# Shaping a minibinder against an AsnC family regulator

The starting design is a 68-residue helical minibinder that lies across helices and strands of its target, an AsnC family transcriptional regulator from Bacteroidota.

Target: MLNALDSTDIRILQLLQENARLTNKEIGEKLHKTASPINDRIRKLQDQGYIKKYVAVLDRKKIGRGLMAFTHVQLRDHNRESLNHFESEIIKFPEVLECYHMSGQYDFILRVAVKDLDAYHEFLMNHIFETIPMGSVQSTFVMKEAKAETAFQIGELNGKSKK

Starting binder: MNYYRLTEAERAKGREFFERNGIRGRNDLLRFYRAAKRARLSREQSRRLFLAFLWRFDPRAREYGLLQ

In silico complex, binder last:
Amino acid sequence: MLNALDSTDIRILQLLQENARLTNKEIGEKLHKTASPINDRIRKLQDQGYIKKYVAVLDRKKIGRGLMAFTHVQLRDHNRESLNHFESEIIKFPEVLECYHMSGQYDFILRVAVKDLDAYHEFLMNHIFETIPMGSVQSTFVMKEAKAETAFQIGELNGKSKK
Amino acid sequence: MNYYRLTEAERAKGREFFERNGIRGRNDLLRFYRAAKRARLSREQSRRLFLAFLWRFDPRAREYGLLQ
Repeated sequence: MLNALDSTDIRILQLLQENARLTNKEIGEKLHKTASPINDRIRKLQDQGYIKKYVAVLDRKKIGRGLMAFTHVQLRDHNRESLNHFESEIIKFPEVLECYHMSGQYDFILRVAVKDLDAYHEFLMNHIFETIPMGSVQSTFVMKEAKAETAFQIGELNGKSKK
Repeated sequence: MNYYRLTEAERAKGREFFERNGIRGRNDLLRFYRAAKRARLSREQSRRLFLAFLWRFDPRAREYGLLQ
């Protein structure tokens, strides 16, 4: 069983998911603690891998990535070697933000962000269709992002072991 | 969001290309690109036919203004 995070650790993670620019002092004020113990806890959470990284979340339209698509891929061959090869190639393409190995009809779903339909055509032509044997490919385009959140709802991790 | 216009001639050219090559729906994107390669279409010709493919087989793209 993993060592449990205590309630303070969980509250720190909740606060940082909402605003990672909060200072140790600001977090301490919200949790009725001084900054030094907050700093020690955050360092521990990072060292233990609960906090993977800190990044800015950008507005993709303002940076010229206004078209987002989900590219659904079924490989010609479904063996482990072909699946692993596809994964190793697809991670090299900066247009691909996410690649998921799926259950169901398609082997993979890619989240792709590019400037426009012209750029998407070039992505398909230069990467998807030129280097990797496919069985089927389907593209769907994001018309609206109704919800796109990175924050997990978290509670005490040990609490899930009850009963 | 950028939108693209297609002429009636381009739409008609697309219909003929898709019928000739057995391209019948969104799931035929791979078949489309293979046919374009066999026909040795230029990059620009392939791009215009890709827009025609979306116009014909993705009605949501027209509905939401991605194409005209």

The binder's second helix sets L29, L30 and Y33 around the target's F129. Its third helix lays F50, L51 and L54 over a hydrophobic patch that includes target L117 and L124, while R43 and R47 form salt bridges with target E122 and D118. Swaps are always in the binder, and residues numbered above 68 always belong to the target.

All structures and binding effects here are computed, and none has been tested in the lab.

## 1. What does Y4->F + F50->I do?

The modelled interface deteriorates sharply. Y4 originally hydrogen bonds to target D118, and F50 rests against Y120, H121 and L124. Losing the hydroxyl of one or the broad ring of the other could matter, but the variant cannot be placed reliably on the target, so its contacts are unknown.

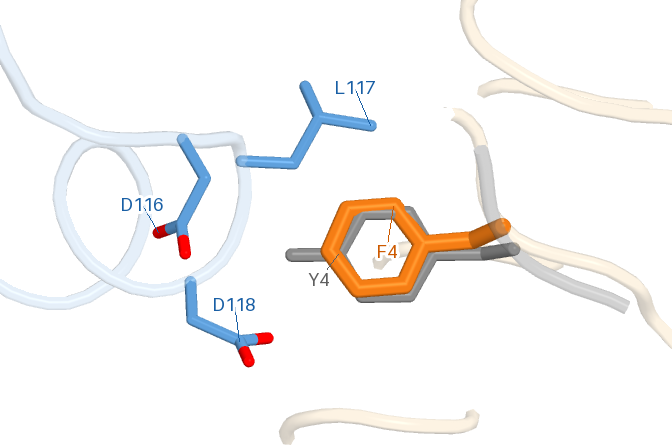
Y4->F beside target L117 and D118, with the old side chain gray, the new one orange and target residues blue. Dashes in these pictures mark polar contacts in a single prediction; only those that persist from model to model count as bonds in the text.

## 2. How does L29->I + S46->N fare?

It is predicted to be harmless, with no gain. I29 keeps leucine's contacts with target F129 and V137. N46 hydrogen bonds to H121 and presses on M125, both of which serine only grazes. The starting design stays.

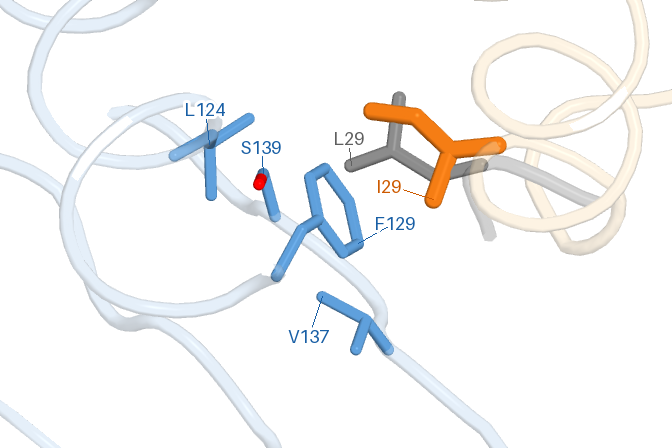
L29->I near target L124, F129 and V137.

## 3. What about R34->E + R47->Q?

Binding is about as likely as before, by the model. Position 34 stays peripheral. Q47 trades the salt bridge with target D118 for a hydrogen bond to E122, and binder S46 gains one to H121, which may compensate. Neither swap is kept.

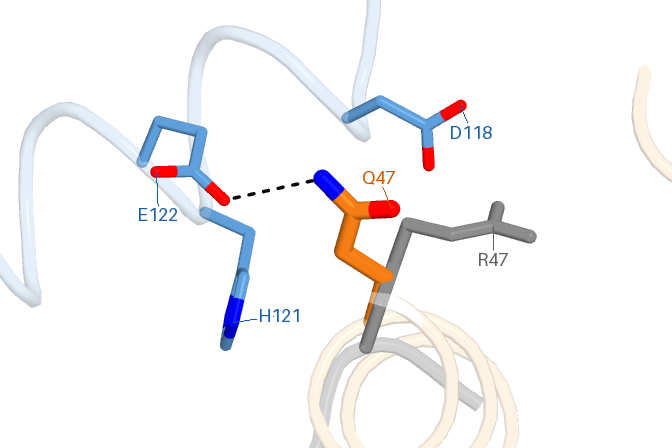
R47->Q beside target D118, H121 and E122.

## 4. Does S46->A + L67->V change anything?

The modelled interface holds level, and the pair is set aside. Binder positions 46 and 67 only brush target H121 and L117, respectively, before and after, so trimming them probably costs little here.

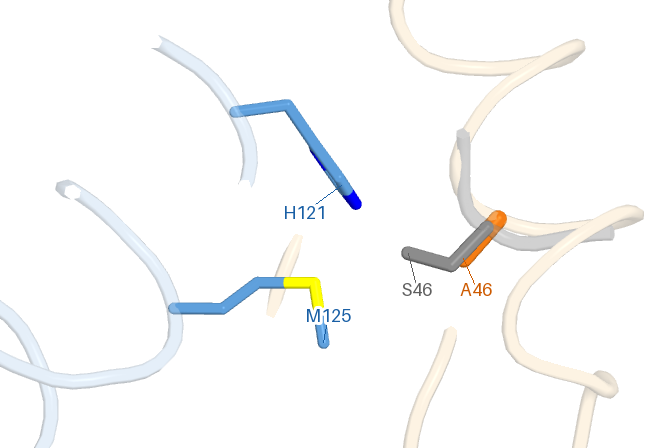
S46->A near target H121 and M125.

## 5. What happens with Y64->E?

The swap is computed to be neutral and is not retained. Glutamate leans on target M143 as tyrosine does, suggesting that this contact needs no aromatic ring.

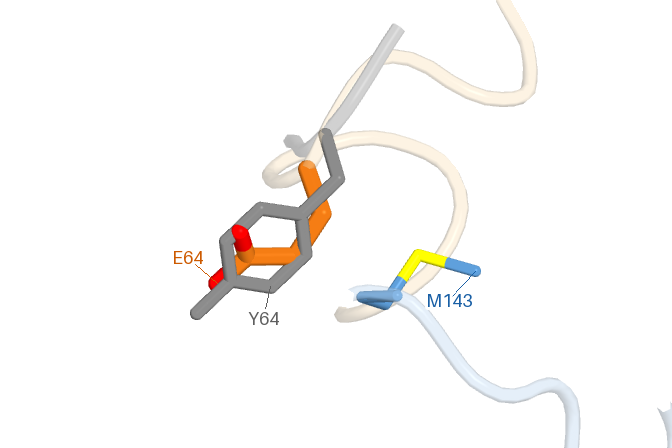
Y64->E beside target M143.

## 6. Where does Y4->D + R26->A lead?

The modelled interface improves greatly, making this the best design so far. D4 gives up tyrosine's hold on target L117 and D118, while neighboring Y3 settles onto L117. A26 still meets Q138 with a much smaller side chain. Binder L29 now reaches Q138 too, and Y33 reaches E130. Removing bulk may let the binder seat better, though neither swap can be credited alone.

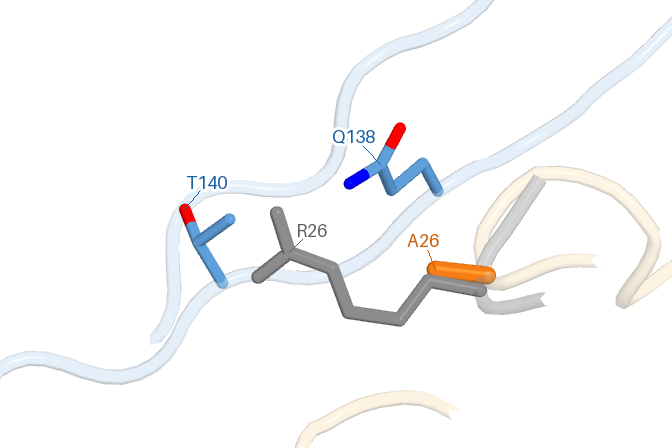
R26->A near target Q138 and T140.

## 7. What is the effect of L66->F?

It is predicted to be harmful, so leucine stays. The ring keeps the contacts with target L117, F141 and M143 and adds the target's L67. The contacts do not explain the loss, though the larger side chain may fit awkwardly.

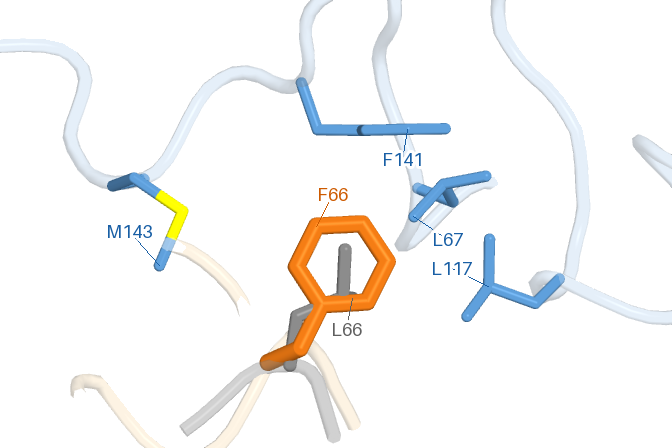
L66->F among target L67, L117, F141 and M143.

## 8. How does Y3->R + R47->F turn out?

This variant is more likely to bind, by the model, and becomes the best design so far. F47 gives up the salt bridge to target D118 but lies against L117, D118 and H121, with a backbone hydrogen bond to H121. Position 3 leaves L117 to form a salt bridge with D118, as binder R43 now does too. The pair seems to divide the work: a ring covers the surface while arginines meet the charge.

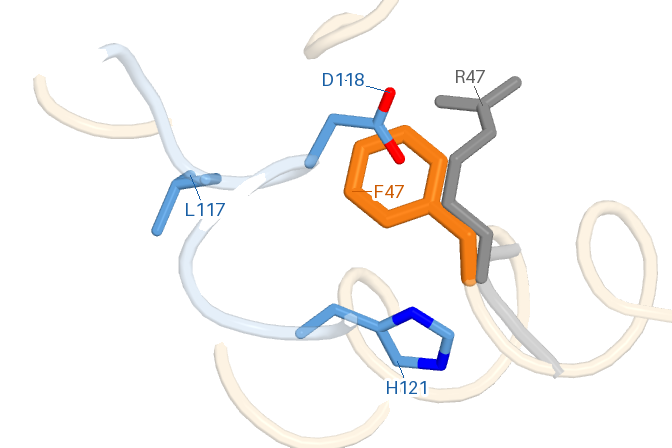
R47->F beside target L117, D118 and H121.

## 9. What comes of F47->I + Y64->F?

The pair is computed to be unfavorable and is dropped. I47 loses target L117 and the backbone bond to H121, and binder R43 lets go of D118. F64 keeps its contact with M143, so position 47 is the likelier cause, though it is not isolated.

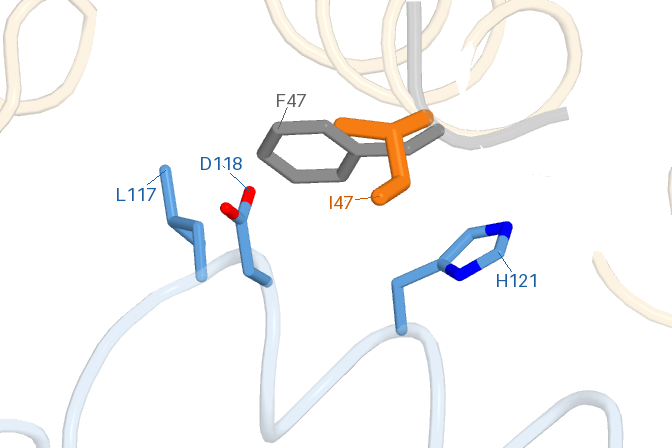
F47->I near target L117, D118 and H121.

## 10. What does R43->K + S46->E bring?

Binding becomes far less likely, by the model, and both swaps are discarded. K43 keeps the salt bridge with target E122 but loses D118. E46 loses serine's hydrogen bond to H121, and binder F50 slips off L124. Lysine may span the acids less well than arginine, and glutamate may be unwelcome beside this acidic helix.

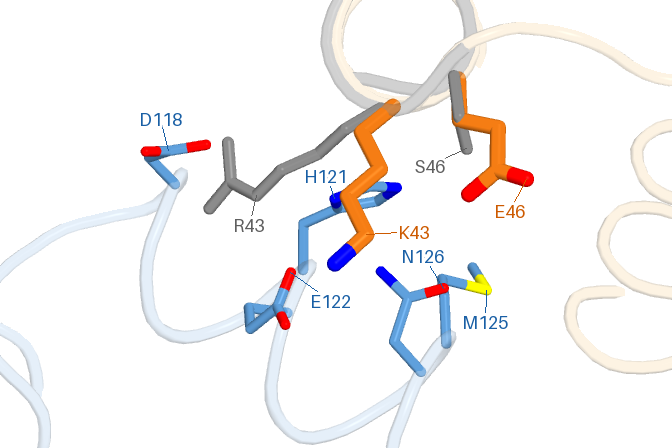
R43->K + S46->E facing target D118, H121, E122 and M125.

## 11. How about Y33->L + L67->Y?

The modelled interface deteriorates, so neither is kept. Y33 lies against target M125, F129 and E130 and hydrogen bonds to E130, whereas leucine, shorter and without a hydroxyl, meets only L124 and M125. The binder's new Y67 sits more firmly on L117, apparently without making up the difference.

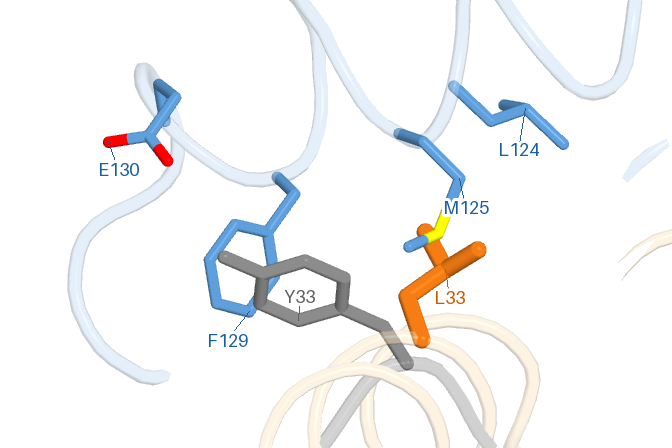
Y33->L near target L124, M125, F129 and E130.

## 12. What follows from S46->M + F47->I?

The pair is predicted to be very harmful and is left behind. M46 replaces the hydrogen bond to target H121 with packing against H121 and M125, while I47 loses L117 and D118. The drop exceeds that of variant 9, which shares F47->I, hinting that methionine adds a cost.

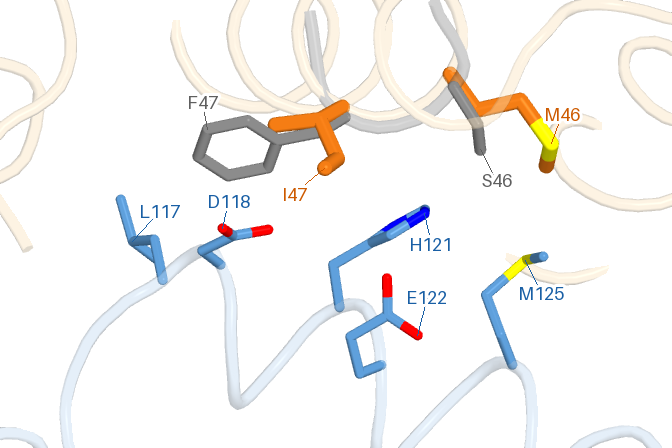
S46->M + F47->I beside target L117, D118, H121 and M125.

## 13. How does S46->V + F47->G compare?

It is computed to be strongly unfavorable and goes no further. V46 touches target H121 and M125 but lacks serine's hydrogen-bonding hydroxyl. G47 hardly reaches H121, and binder R43 loses D118. Glycine removes the ring's packing and may also loosen the helix.

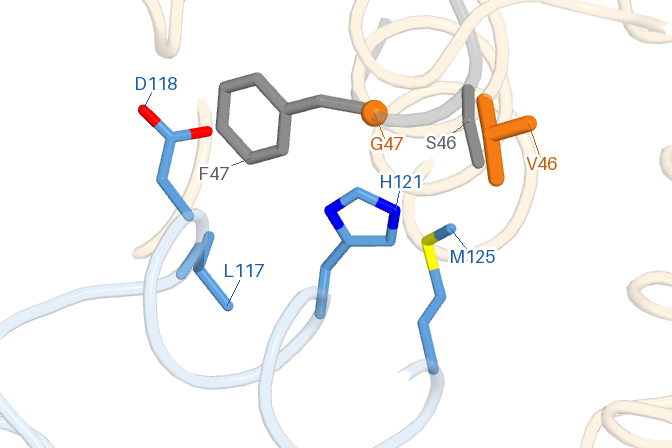
S46->V + F47->G near target L117, D118, H121 and M125.

## 14. Does L30->V + F32->M make a difference?

The modelled interface comes out about even, so the best design so far stands. V30 keeps target F129 and M134, exchanging G135 for S136 and V137. M32 loses phenylalanine's contact with M125. Binder Y33 moves its hydrogen bond from E130 to H121, suggesting that this helix can settle in more than one way.

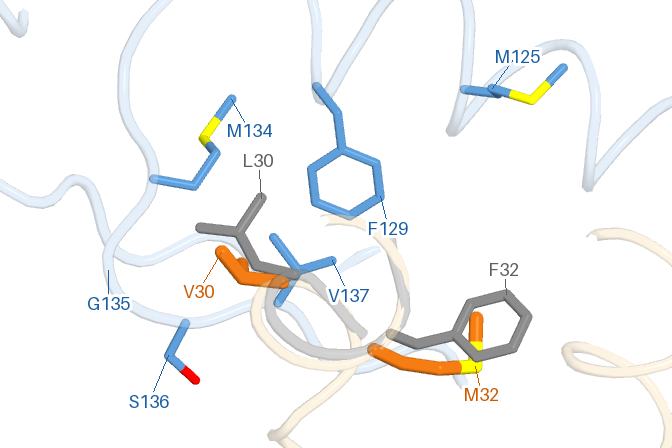
L30->V + F32->M near target M125, F129, M134 and V137.

## 15. What happens with N27->D + F47->L?

The variant is less likely to bind, by the model, and is not adopted. D27 loses the backbone hydrogen bond to target S136. L47 preserves the backbone bond to H121 but no longer reaches L117. Either loss could be responsible.

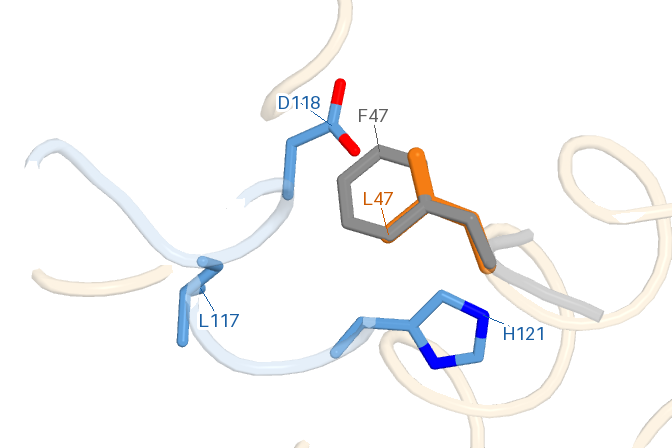
F47->L beside target L117, D118 and H121.

## 16. What does D4->N do?

The swap is predicted to be helpful and is kept. Both residues merely skim target L117, so direct contacts do not explain the gain. Removing a negative charge near D118 may ease repulsion, in which case variant 6 improves despite that charge.

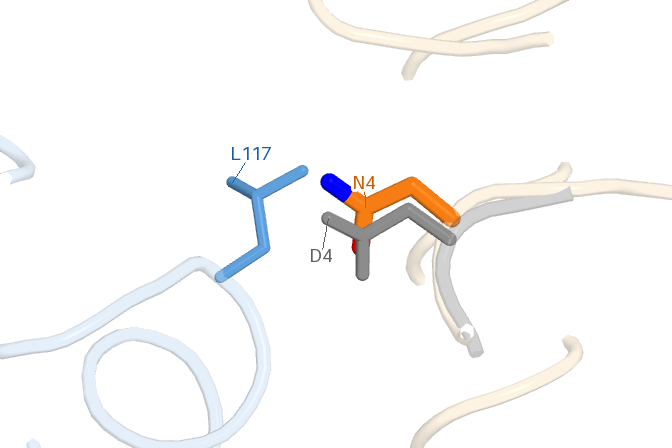
D4->N near target L117.

## What does this target want from a binder?

The best design overall is variant 16, carrying Y3->R + Y4->N + R26->A + R47->F. By the model, it is far more likely to bind than the start, and its interface is confidently predicted.

Final binder: MNRNRLTEAERAKGREFFERNGIRGANDLLRFYRAAKRARLSREQSFRLFLAFLWRFDPRAREYGLLQ

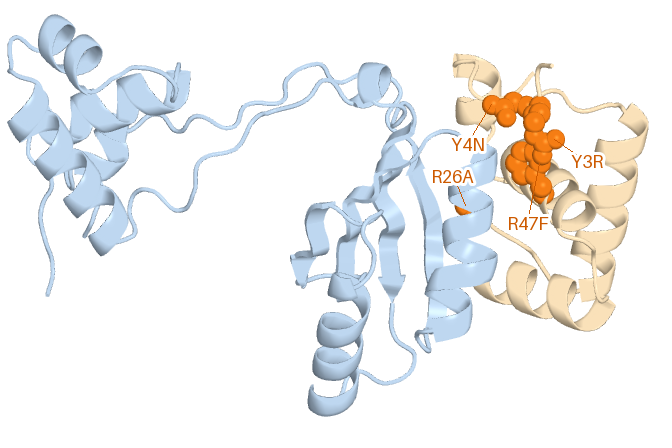
The final complex, with the target pale blue, the binder pale orange and side chains that differ from the start as orange spheres.

The predictions favor a hydrophobic center. Binder F47, F50, L51, L54 and L66 cover the surface around target L117, H121 and F141, while aliphatic residues at 29 and 30 meet the region around F129.

Around that center, they favor partners for the target's acids: R3 and R43 for D118, R43 for E122, and Y33 and K37 for E130. Small, polar S46 bonds to H121, and N27 makes a backbone bond to S136. Asparagine is preferred to aspartate at 4, alanine suffices at 26, and position 64 appears tolerant.

The predictions argue against phenylalanine at 66. With less certainty, because these swaps come in pairs, they also discourage replacing the rings at 33, 47 and 50 with smaller side chains, or placing aspartate at 27, lysine at 43, or glutamate, methionine or valine at 46.